User: How does an antibody grip a surface where carboxylates sit beside exposed hydrophobic side chains? The target is a bacterial DUF1653 domain-containing protein, and the binder is an Fv.

Target: MSQYSGDAVQLQSGLYEHYKGKRYWVYGLARHSETEEWLVVYETRYGQEPETLWVRPLSLFLEDVEVEGRKVPRFRYLGASSES

Starting design: VH: QVQLLESGGKLVKPGGSLRLSCAASGFTFSDYNMIWIRQAPGKGLEWISYIHRSSIATIYADSLMGRFTISRDNAKNSLYLQMNSLRTEDTAVYYCARIAYVAESDGEVHPLVDHWGQGTLVTVSS VL: DIVMTQSPLSLPVTPGEPASISCRSSQSLVRSDGNNYLEWYLQKPGQSPQLLIYLASKRYSGVPDRFSGSGSGTDFTLKISRVEAEDAGVYYCMQSMNLKYTFGGGTKVEIK

Predicted starting complex, target first:
């Protein structure tokens, strides 16, 4: 049985593309132990930089940004395919 | 003209199930995140669920305890709320609403719950 | 969750007079962009809520300039400079800091 710490929150894991073109693998969500905020856990998937595990608040991960006068998603889901 | 129209509200007995629909028109539905908000008779507003425009994320209020499921069908411009194990405290008018991201003159993009439907009444009573 | 507290619960007003509604949050509504993520809604009798003010102080399109919002951090105010009969209804503040929106309990504005 799945259990939630206060709320039921779901995020599709897999490959995402940041609006600047770089790709990341989203593992899922973590809860900030002090603020109880949901954080997206993701990792670099481009070969020229060191792999780094990142976190970002879920709401900011899902928001739009403005690029050249257009609203685009900060991260766009590409699929659940392998990390390559 | 942005329009959101909820349907499916009716009288149900405690423990029953009900599916609400929200029909969207006048905008590109697949570009917008959606939420459900409810209002018990004579009471204030309570947000209950969120779904991302691509269905990659869903969020529910704690009070639902896993009893409700939000979904969408972008090909049909429709948002849904499946409600199970209904209780008398679920009696409310249920609204769908959209979250728009608007650009300000300062160049920032901000989320905004800008349009609400007319609501559909769910009554849970024996 | 961020708790939103409104006062007063009921506000009878004579047409043409000002009105002021307070909203307080249990934690700061300021994000890293410096904006206060607070909205004001009006629910007229028999209608669904309509957006009046966003980001604490910005009027939504089509909202008359007699409505103004102010405040920052945890304390916010909605003012109506000259109340009209059509302004009757219940006013709600809402925080939009994250995707778990919460509302104040409402302030009923009645026209005397």
């Amino acid at each position: 049985m799945s259990q939630y710490s206060g709320d039921a929150v779901q995020l599709q894991s897999g490959l995402y593309e940041h609006y600047k073109g770089k790709r990341y693998w989203v593992y899922g969500l973590a809860r900030h132990s002090e603020t109880e905020e949901w954080l997206v856990v993701y990792e670099t998937r481009y070969g020229q930089e060191p792999e780094t595990l990142w976190v970002r608040p879920l709401s900011l991960f899902l928001e739009d940004v403005e690029v050249e006068g257009r609203k685009v998603p900060r991260f766009r889901y590409l699929g659940a395919s392998s990390e390559s | 003209q942005v329009q959101l129209l909820e349907s499916g509200g009716k009288l149900v007995k405690p423990g029953g199930s009900l599916r609400l629909s929200c029909a969207a028109s006048g905008f590109t539905f697949s570009d917008y995140n959606m939420i459900w908000i409810r209002q018990a008779p004579g009471k204030g507003l309570e947000w209950i669920s969120y779904i991302h425009r691509s269905s990659i994320a869903t969020i529910y209020a704690d009070s639902l305890m896993g009893r409700f499921t939000i979904s969408r069908d972008n090909a049909k411009n429709s948002l849904y709320l499946q409600m199970n194990s209904l209780r008398t405290e679920d009696t409310a008018v249920y609204y769908c609403a959209r979250i728009a991201y608007v650009a300000e003159s300062d160049g920032e993009v901000h989320p905004l719950v800008d349009h609400w439907g007319q609501g559909t009444l769910v009554t849970v009573s024996s | 969750d961020i708790v939103m507290t409104q006062s007063p619960l009921s506000l009878p007003v004579t047409p043409g007079e000002p009105a002021s509604i307070s909203c307080r949050s249990s934690q700061s509504l300021v994000r890293s962009d410096g904006n206060n993520y607070l909205e004001w809604y009006l629910q007229k009798p028999g209608q669904s809520p309509q957006l009046l003010i966003y980001l604490a102080s910005k009027r939504y399109s089509g909202v008359p300039d007699r409505f103004s919002g102010s405040g920052s951090g945890t304390d916010f105010t909605l003012k109506i400079s000259r109340v009209e009969a059509e302004d009757a209804g219940v006013y709600y503040c809402m925080q939009s800091m994250n995707l778990k929106y919460t509302f104040g309990g409402g302030t009923k504005v009645e026209i005397k």

Model: It has to cover the nonpolar groups while leaving the charged ones with water or a polar partner. Structures and outcomes here are computed rather than measured, with changes in binding judged from each variant's predicted interface. Numbering runs sequentially along each chain; binder residues are marked VH or VL, and all others belong to the target.

At the start, VH CDR-H2 surrounds Leu62 and, with the adjoining framework, makes backbone hydrogen bonds to Ala8, Gln10 and Gln12. VH CDR-H3 lies across Glu63 to Glu66 and Lys71, while VL reaches Ser59 and Glu63.

User: What does VH Arg53Lys do in CDR-H2?

Model: It scores level with the starting design. Lysine forms the same salt bridge to Asp64 as arginine, so either positive group seems adequate. The start remains the working design.

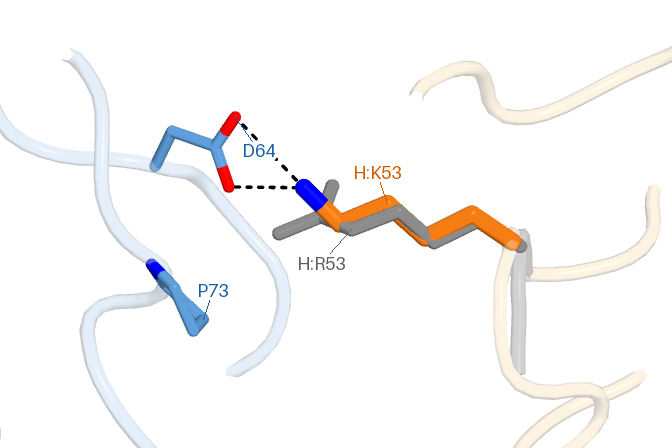
VH Arg53Lys near Asp64 and Pro73, with the old side chain gray, the new one orange and target residues blue. Only one of the repeated predictions is pictured each time, with dashes for its possible hydrogen bonds; some don't hold up in repeat predictions, and the text doesn't count them.

User: And VH Val109Thr, in CDR-H3?

Model: The rank is essentially unchanged, so valine stays. It rests against Asp64, Val65, Glu66 and Lys71. Threonine, similar in shape but polar, adds a hydrogen bond to the Asp64 backbone and loses Lys71, perhaps an even trade.

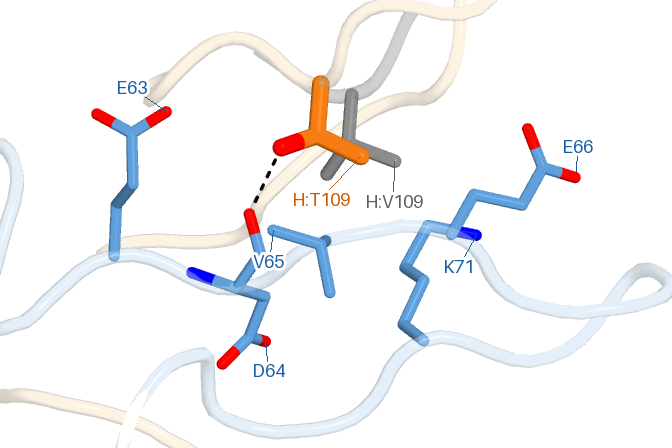
VH Val109Thr with target residues Glu63 to Glu66 and Lys71.

User: What about a pair in CDR-H2, VH Thr58Asn/Ile59Leu?

Model: The pair ties with the working design and is set aside. VH Asn58 keeps the backbone pairing with Gln10 and adds a side-chain hydrogen bond to it, with no evident benefit. VH Leu59 covers Val9 and Leu58 just as isoleucine does.

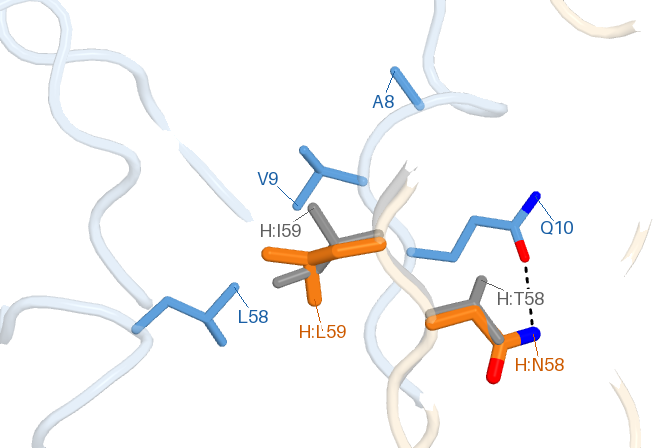
VH Thr58Asn/Ile59Leu beside Ala8, Val9, Gln10 and Leu58.

User: How does VH Thr58Ile/VL Asn98Arg fare?

Model: It ranks higher and becomes the working design. VH Ile58 retains the backbone bond to Gln10 and now also lays its side chain against that residue. In CDR-L3, VL Asn98 only grazes Ser59, whereas the longer arginine reaches Glu37 and forms a salt bridge. Nearby, VL Leu99 switches from leaning on Ser59 to hydrogen bonding with it through its backbone. Because the substitutions arrive together, neither can take the credit alone.

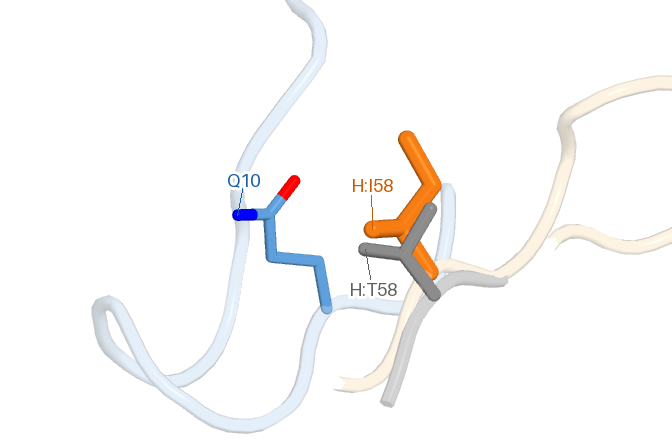
VH Thr58Ile next to Gln10.

User: What happens with VL Arg31Tyr in CDR-L1?

Model: It scores far below the working design and is dropped. Arginine forms a salt bridge with Glu63, which neutral tyrosine cannot do. That loss is a plausible cause, but the variant has no reliable predicted binding arrangement, so its contacts cannot be read.

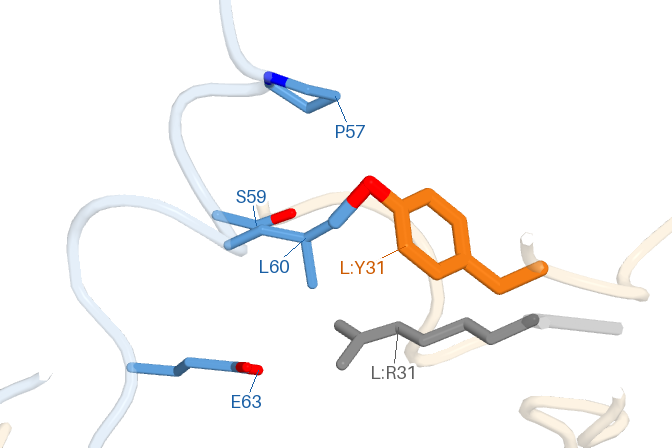
VL Arg31Tyr with Pro57, Ser59, Leu60 and Glu63.

User: And VL Lys100Arg, in CDR-L3?

Model: This one ranks higher and is carried forward. Lysine has no consistent contact with the target, and arginine, with the same charge, only brushes Ala8 and Val9. Such light contact does not really explain the gain.

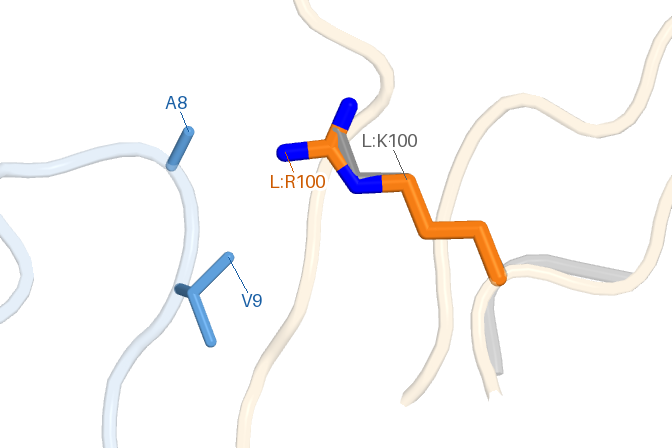
VL Lys100Arg near Ala8 and Val9.

User: What does VH Tyr101Trp do in CDR-H3?

Model: It scores on a par with the working design, which keeps tyrosine. Tyrosine lies against Glu63 and Asp64, and its backbone hydrogen bonds to Lys71. Tryptophan gives those up and simply rests on Lys71, while VH Arg53 comes close to that same positive charge. The tie suggests that the tyrosine ring's contacts with the acidic pair contribute little.

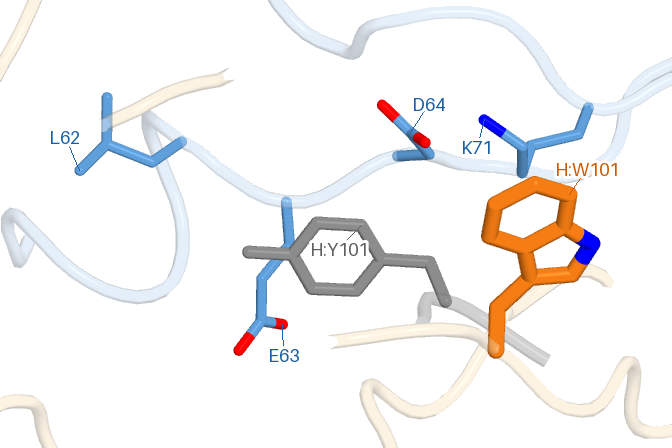
VH Tyr101Trp among Leu62, Glu63, Asp64 and Lys71.

User: What about VL Leu99Pro in CDR-L3?

Model: The variant ranks far lower, so leucine stays. Its backbone hydrogen bond to Ser59 disappears, and proline hardly meets that residue. Proline lacks an amide hydrogen and restricts backbone geometry, either of which could disrupt this part of the loop.

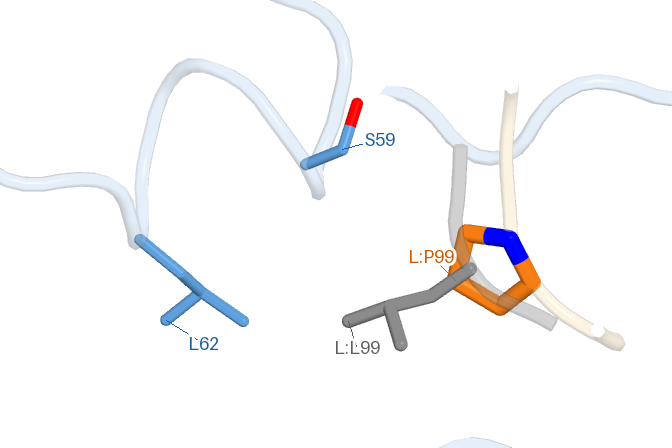
VL Leu99Pro beside Ser59 and Leu62.

User: How does VH Tyr101Ser compare?

Model: It scores above the working design and replaces it. Serine loses the ring's contact with Glu63, but keeps the backbone bond to Lys71, stays against Asp64 and now hydrogen bonds to it. Since tyrosine and tryptophan rank alike, a likely reading is that a small hydroxyl-bearing side chain suits this carboxylate better than aromatic bulk does.

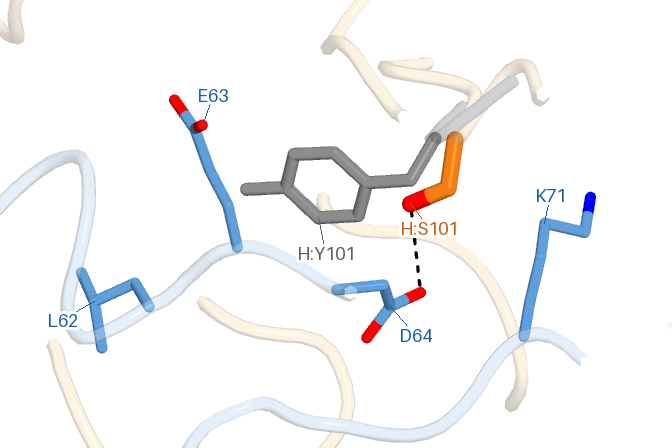
VH Tyr101Ser with Leu62, Glu63, Asp64 and Lys71.

User: And VH Ile58His?

Model: The rank holds steady, and isoleucine is retained. Histidine loses the side-chain contact with Gln10 but preserves the backbone bond. Threonine, asparagine, isoleucine and histidine all make that bond, which suggests that this position works mainly through its main chain.

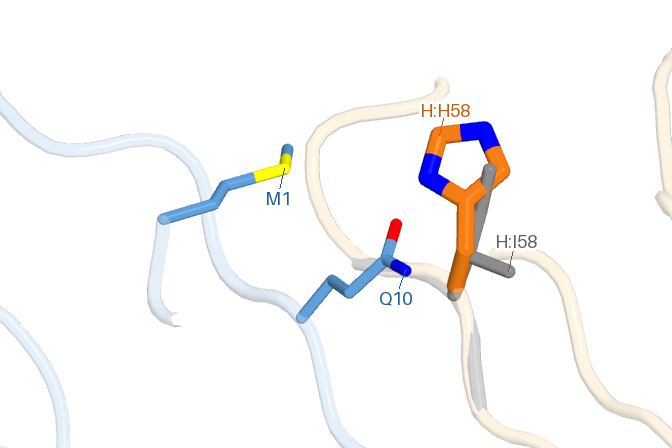
VH Ile58His near Met1 and Gln10.

User: What comes of VH Ala103Gly in CDR-H3?

Model: It scores much the same, and alanine stays. The alanine methyl sits against Lys71; glycine scarcely reaches it, and VH Val109 loses its own contact there too. Close packing around this flexible lysine appears dispensable.

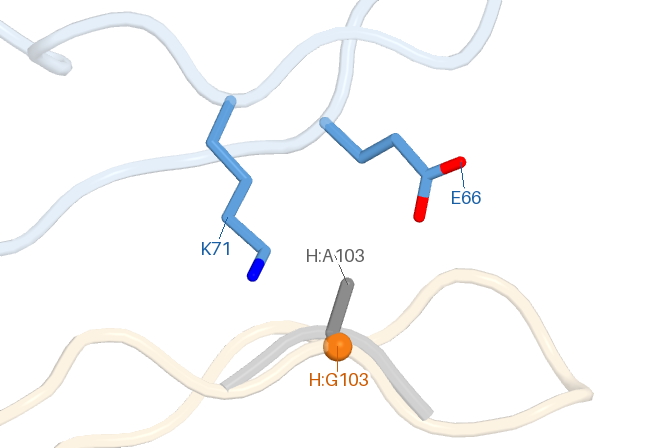
VH Ala103Gly with Glu66 and Lys71.

User: What about VH Ala57Val/VL Arg98Ser?

Model: Together they rank far below the working design and are discarded. VH Ala57 touches Leu62, and the bulkier valine reaches Leu11 and Leu58 as well, but VH Tyr50 and VH Ile56 lose Leu62 and VH Pro111 loses Glu63. VL Ser98 makes no lasting contact, giving up arginine's salt bridge to Glu37 and its hydrogen bond to the Thr35 backbone, while VL Leu99 settles against Leu58 and Ser59. Crowding around Leu62, the lost arginine contacts, or both could be responsible.

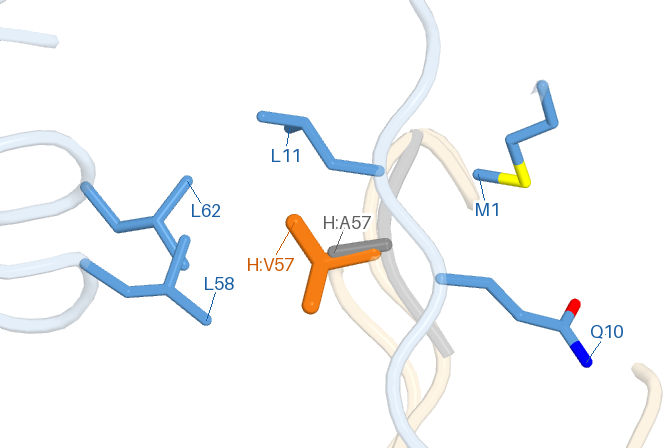
VH Ala57Val amid Met1, Gln10, Leu11, Leu58 and Leu62.

User: And VH Tyr50Arg, in CDR-H2?

Model: It ranks lower, so tyrosine remains. The ring covers Leu62, whereas arginine finds no stable partner. VH His52 also loses Leu62, and VL Leu99 trades its backbone bond to Ser59 for packing against Leu58 and Ser59. A charged, flexible side chain is probably a poor cover for this hydrophobic spot.

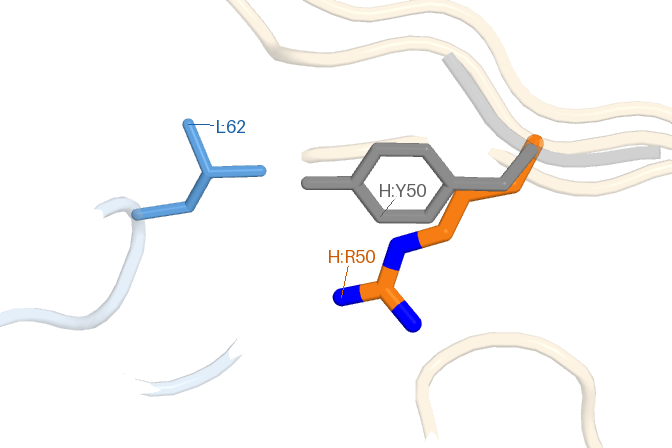
VH Tyr50Arg beside Leu62.

User: How does VH Arg53Lys behave in the current working design?

Model: Again it scores level, and arginine is kept. Both residues still form the salt bridge to Asp64, even with VH Ser101 now in place.

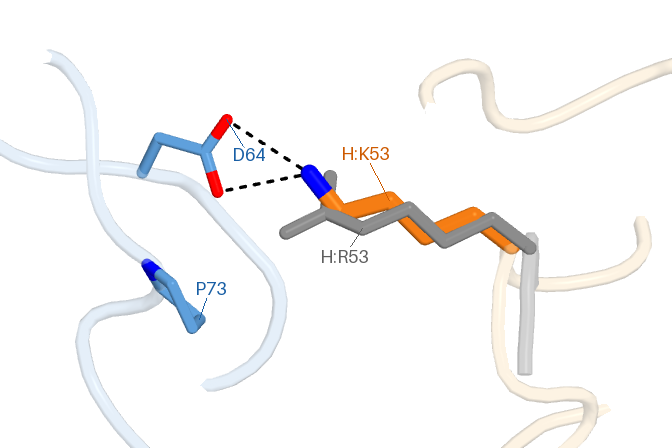
VH Arg53Lys with Asp64 and Pro73.

User: What does VH Ala103Arg do?

Model: It ranks alongside the working design and is not adopted. Where alanine meets only Lys71, arginine extends over Glu66 and Gly69 too, forming a salt bridge with Glu66. An exposed ion pair may barely repay the cost of shedding water and ordering a long side chain. With glycine also tolerated, this position looks permissive.

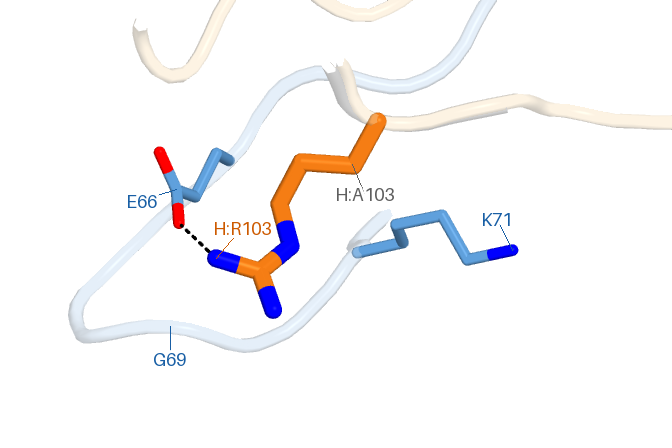
VH Ala103Arg near Glu66, Gly69 and Lys71.

User: And VL Arg98Gln?

Model: There is no clear change in rank, so arginine stays. Glutamine only skims Ser59 and Glu37, losing the salt bridge to Glu37 and the bond to the Thr35 backbone. Those interactions therefore seem unnecessary here. That casts suspicion on the valine in VH Ala57Val/VL Arg98Ser, although serine is shorter than glutamine and neither substitution is tested alone.

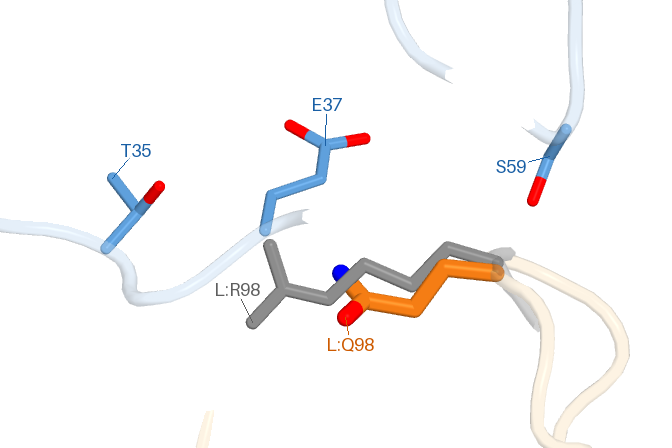
VL Arg98Gln with Thr35, Glu37 and Ser59.

User: What about VH Ile59Leu by itself?

Model: The two score about equally, and isoleucine is retained. In this background it touches Val9, while leucine reaches both Val9 and Leu58. Either aliphatic shape appears sufficient.

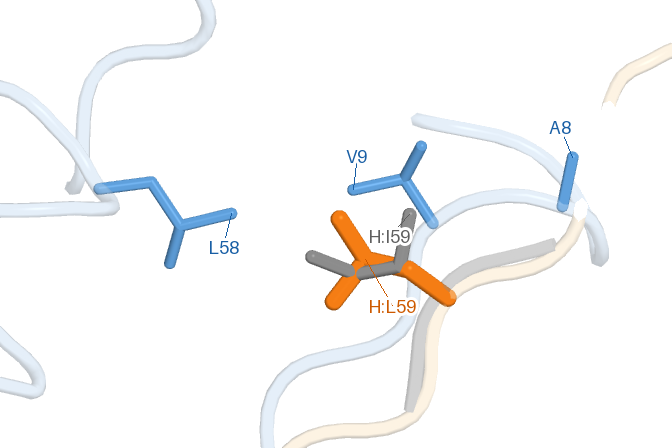
VH Ile59Leu beside Ala8, Val9 and Leu58.

User: And VH Ile56Thr, in CDR-H2?

Model: It ranks neither higher nor lower, leaving the working design unchanged. Threonine keeps the backbone bond to Gln12 and the contacts with Gln12 and Tyr77, but loses Tyr16 and Leu62. VH His52 gains a hydrogen bond to the Leu62 backbone, which may compensate.

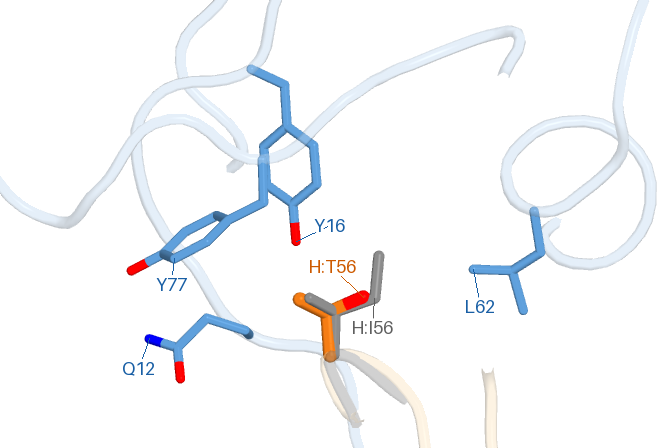
VH Ile56Thr among Gln12, Tyr16, Leu62 and Tyr77.

User: Which design comes out best overall, and what does this target want from a binder?

Model: The best carries VH Thr58Ile/Tyr101Ser and VL Asn98Arg/Lys100Arg. It ranks far higher than the start, and its interface is predicted with confidence.

Final design: VH: QVQLLESGGKLVKPGGSLRLSCAASGFTFSDYNMIWIRQAPGKGLEWISYIHRSSIAIIYADSLMGRFTISRDNAKNSLYLQMNSLRTEDTAVYYCARIASVAESDGEVHPLVDHWGQGTLVTVSS VL: DIVMTQSPLSLPVTPGEPASISCRSSQSLVRSDGNNYLEWYLQKPGQSPQLLIYLASKRYSGVPDRFSGSGSGTDFTLKISRVEAEDAGVYYCMQSMRLRYTFGGGTKVEIK

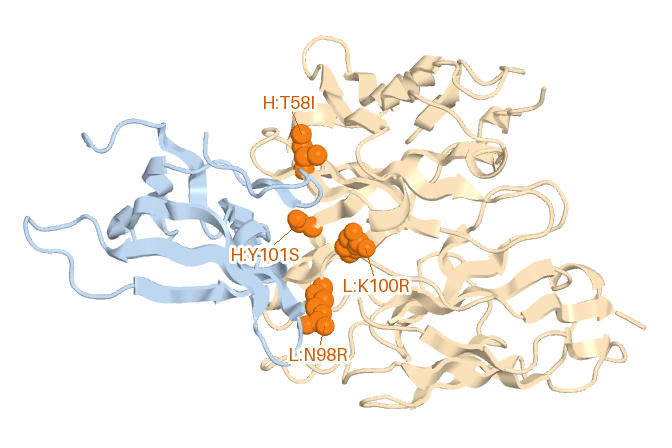
The whole final complex, with the target pale blue, the binder pale orange and side chains that differ from the start as orange spheres.

The predictions favor a snug cover over Leu62, with aromatic VH Tyr50 joined by VH His52 and small VH Ala57. Beside it, the best design pairs the backbone of VH positions 56, 58 and 60 with Gln12, Gln10 and Ala8. Side chains at VH 56 and 58 have some latitude, and either isoleucine or leucine serves at VH 59.

For the acidic pair, they favor VL Arg31 at Glu63, and both a positive residue at VH 53 and a small hydroxyl at VH 101 facing Asp64. In CDR-L3 they favor VL Leu99, with its backbone bond to Ser59, and VL Arg100, though its advantage is unexplained. Salt bridges to Glu37 and Glu66 look optional.

They argue against tyrosine at VL 31, proline at VL 99, arginine at VH 50, and valine at VH 57 combined with serine at VL 98. Extra contacts alone often leave the rank unchanged; what the predictions favor is keeping Leu62 covered, the backbone bonds intact, and Glu63 and Asp64 paired.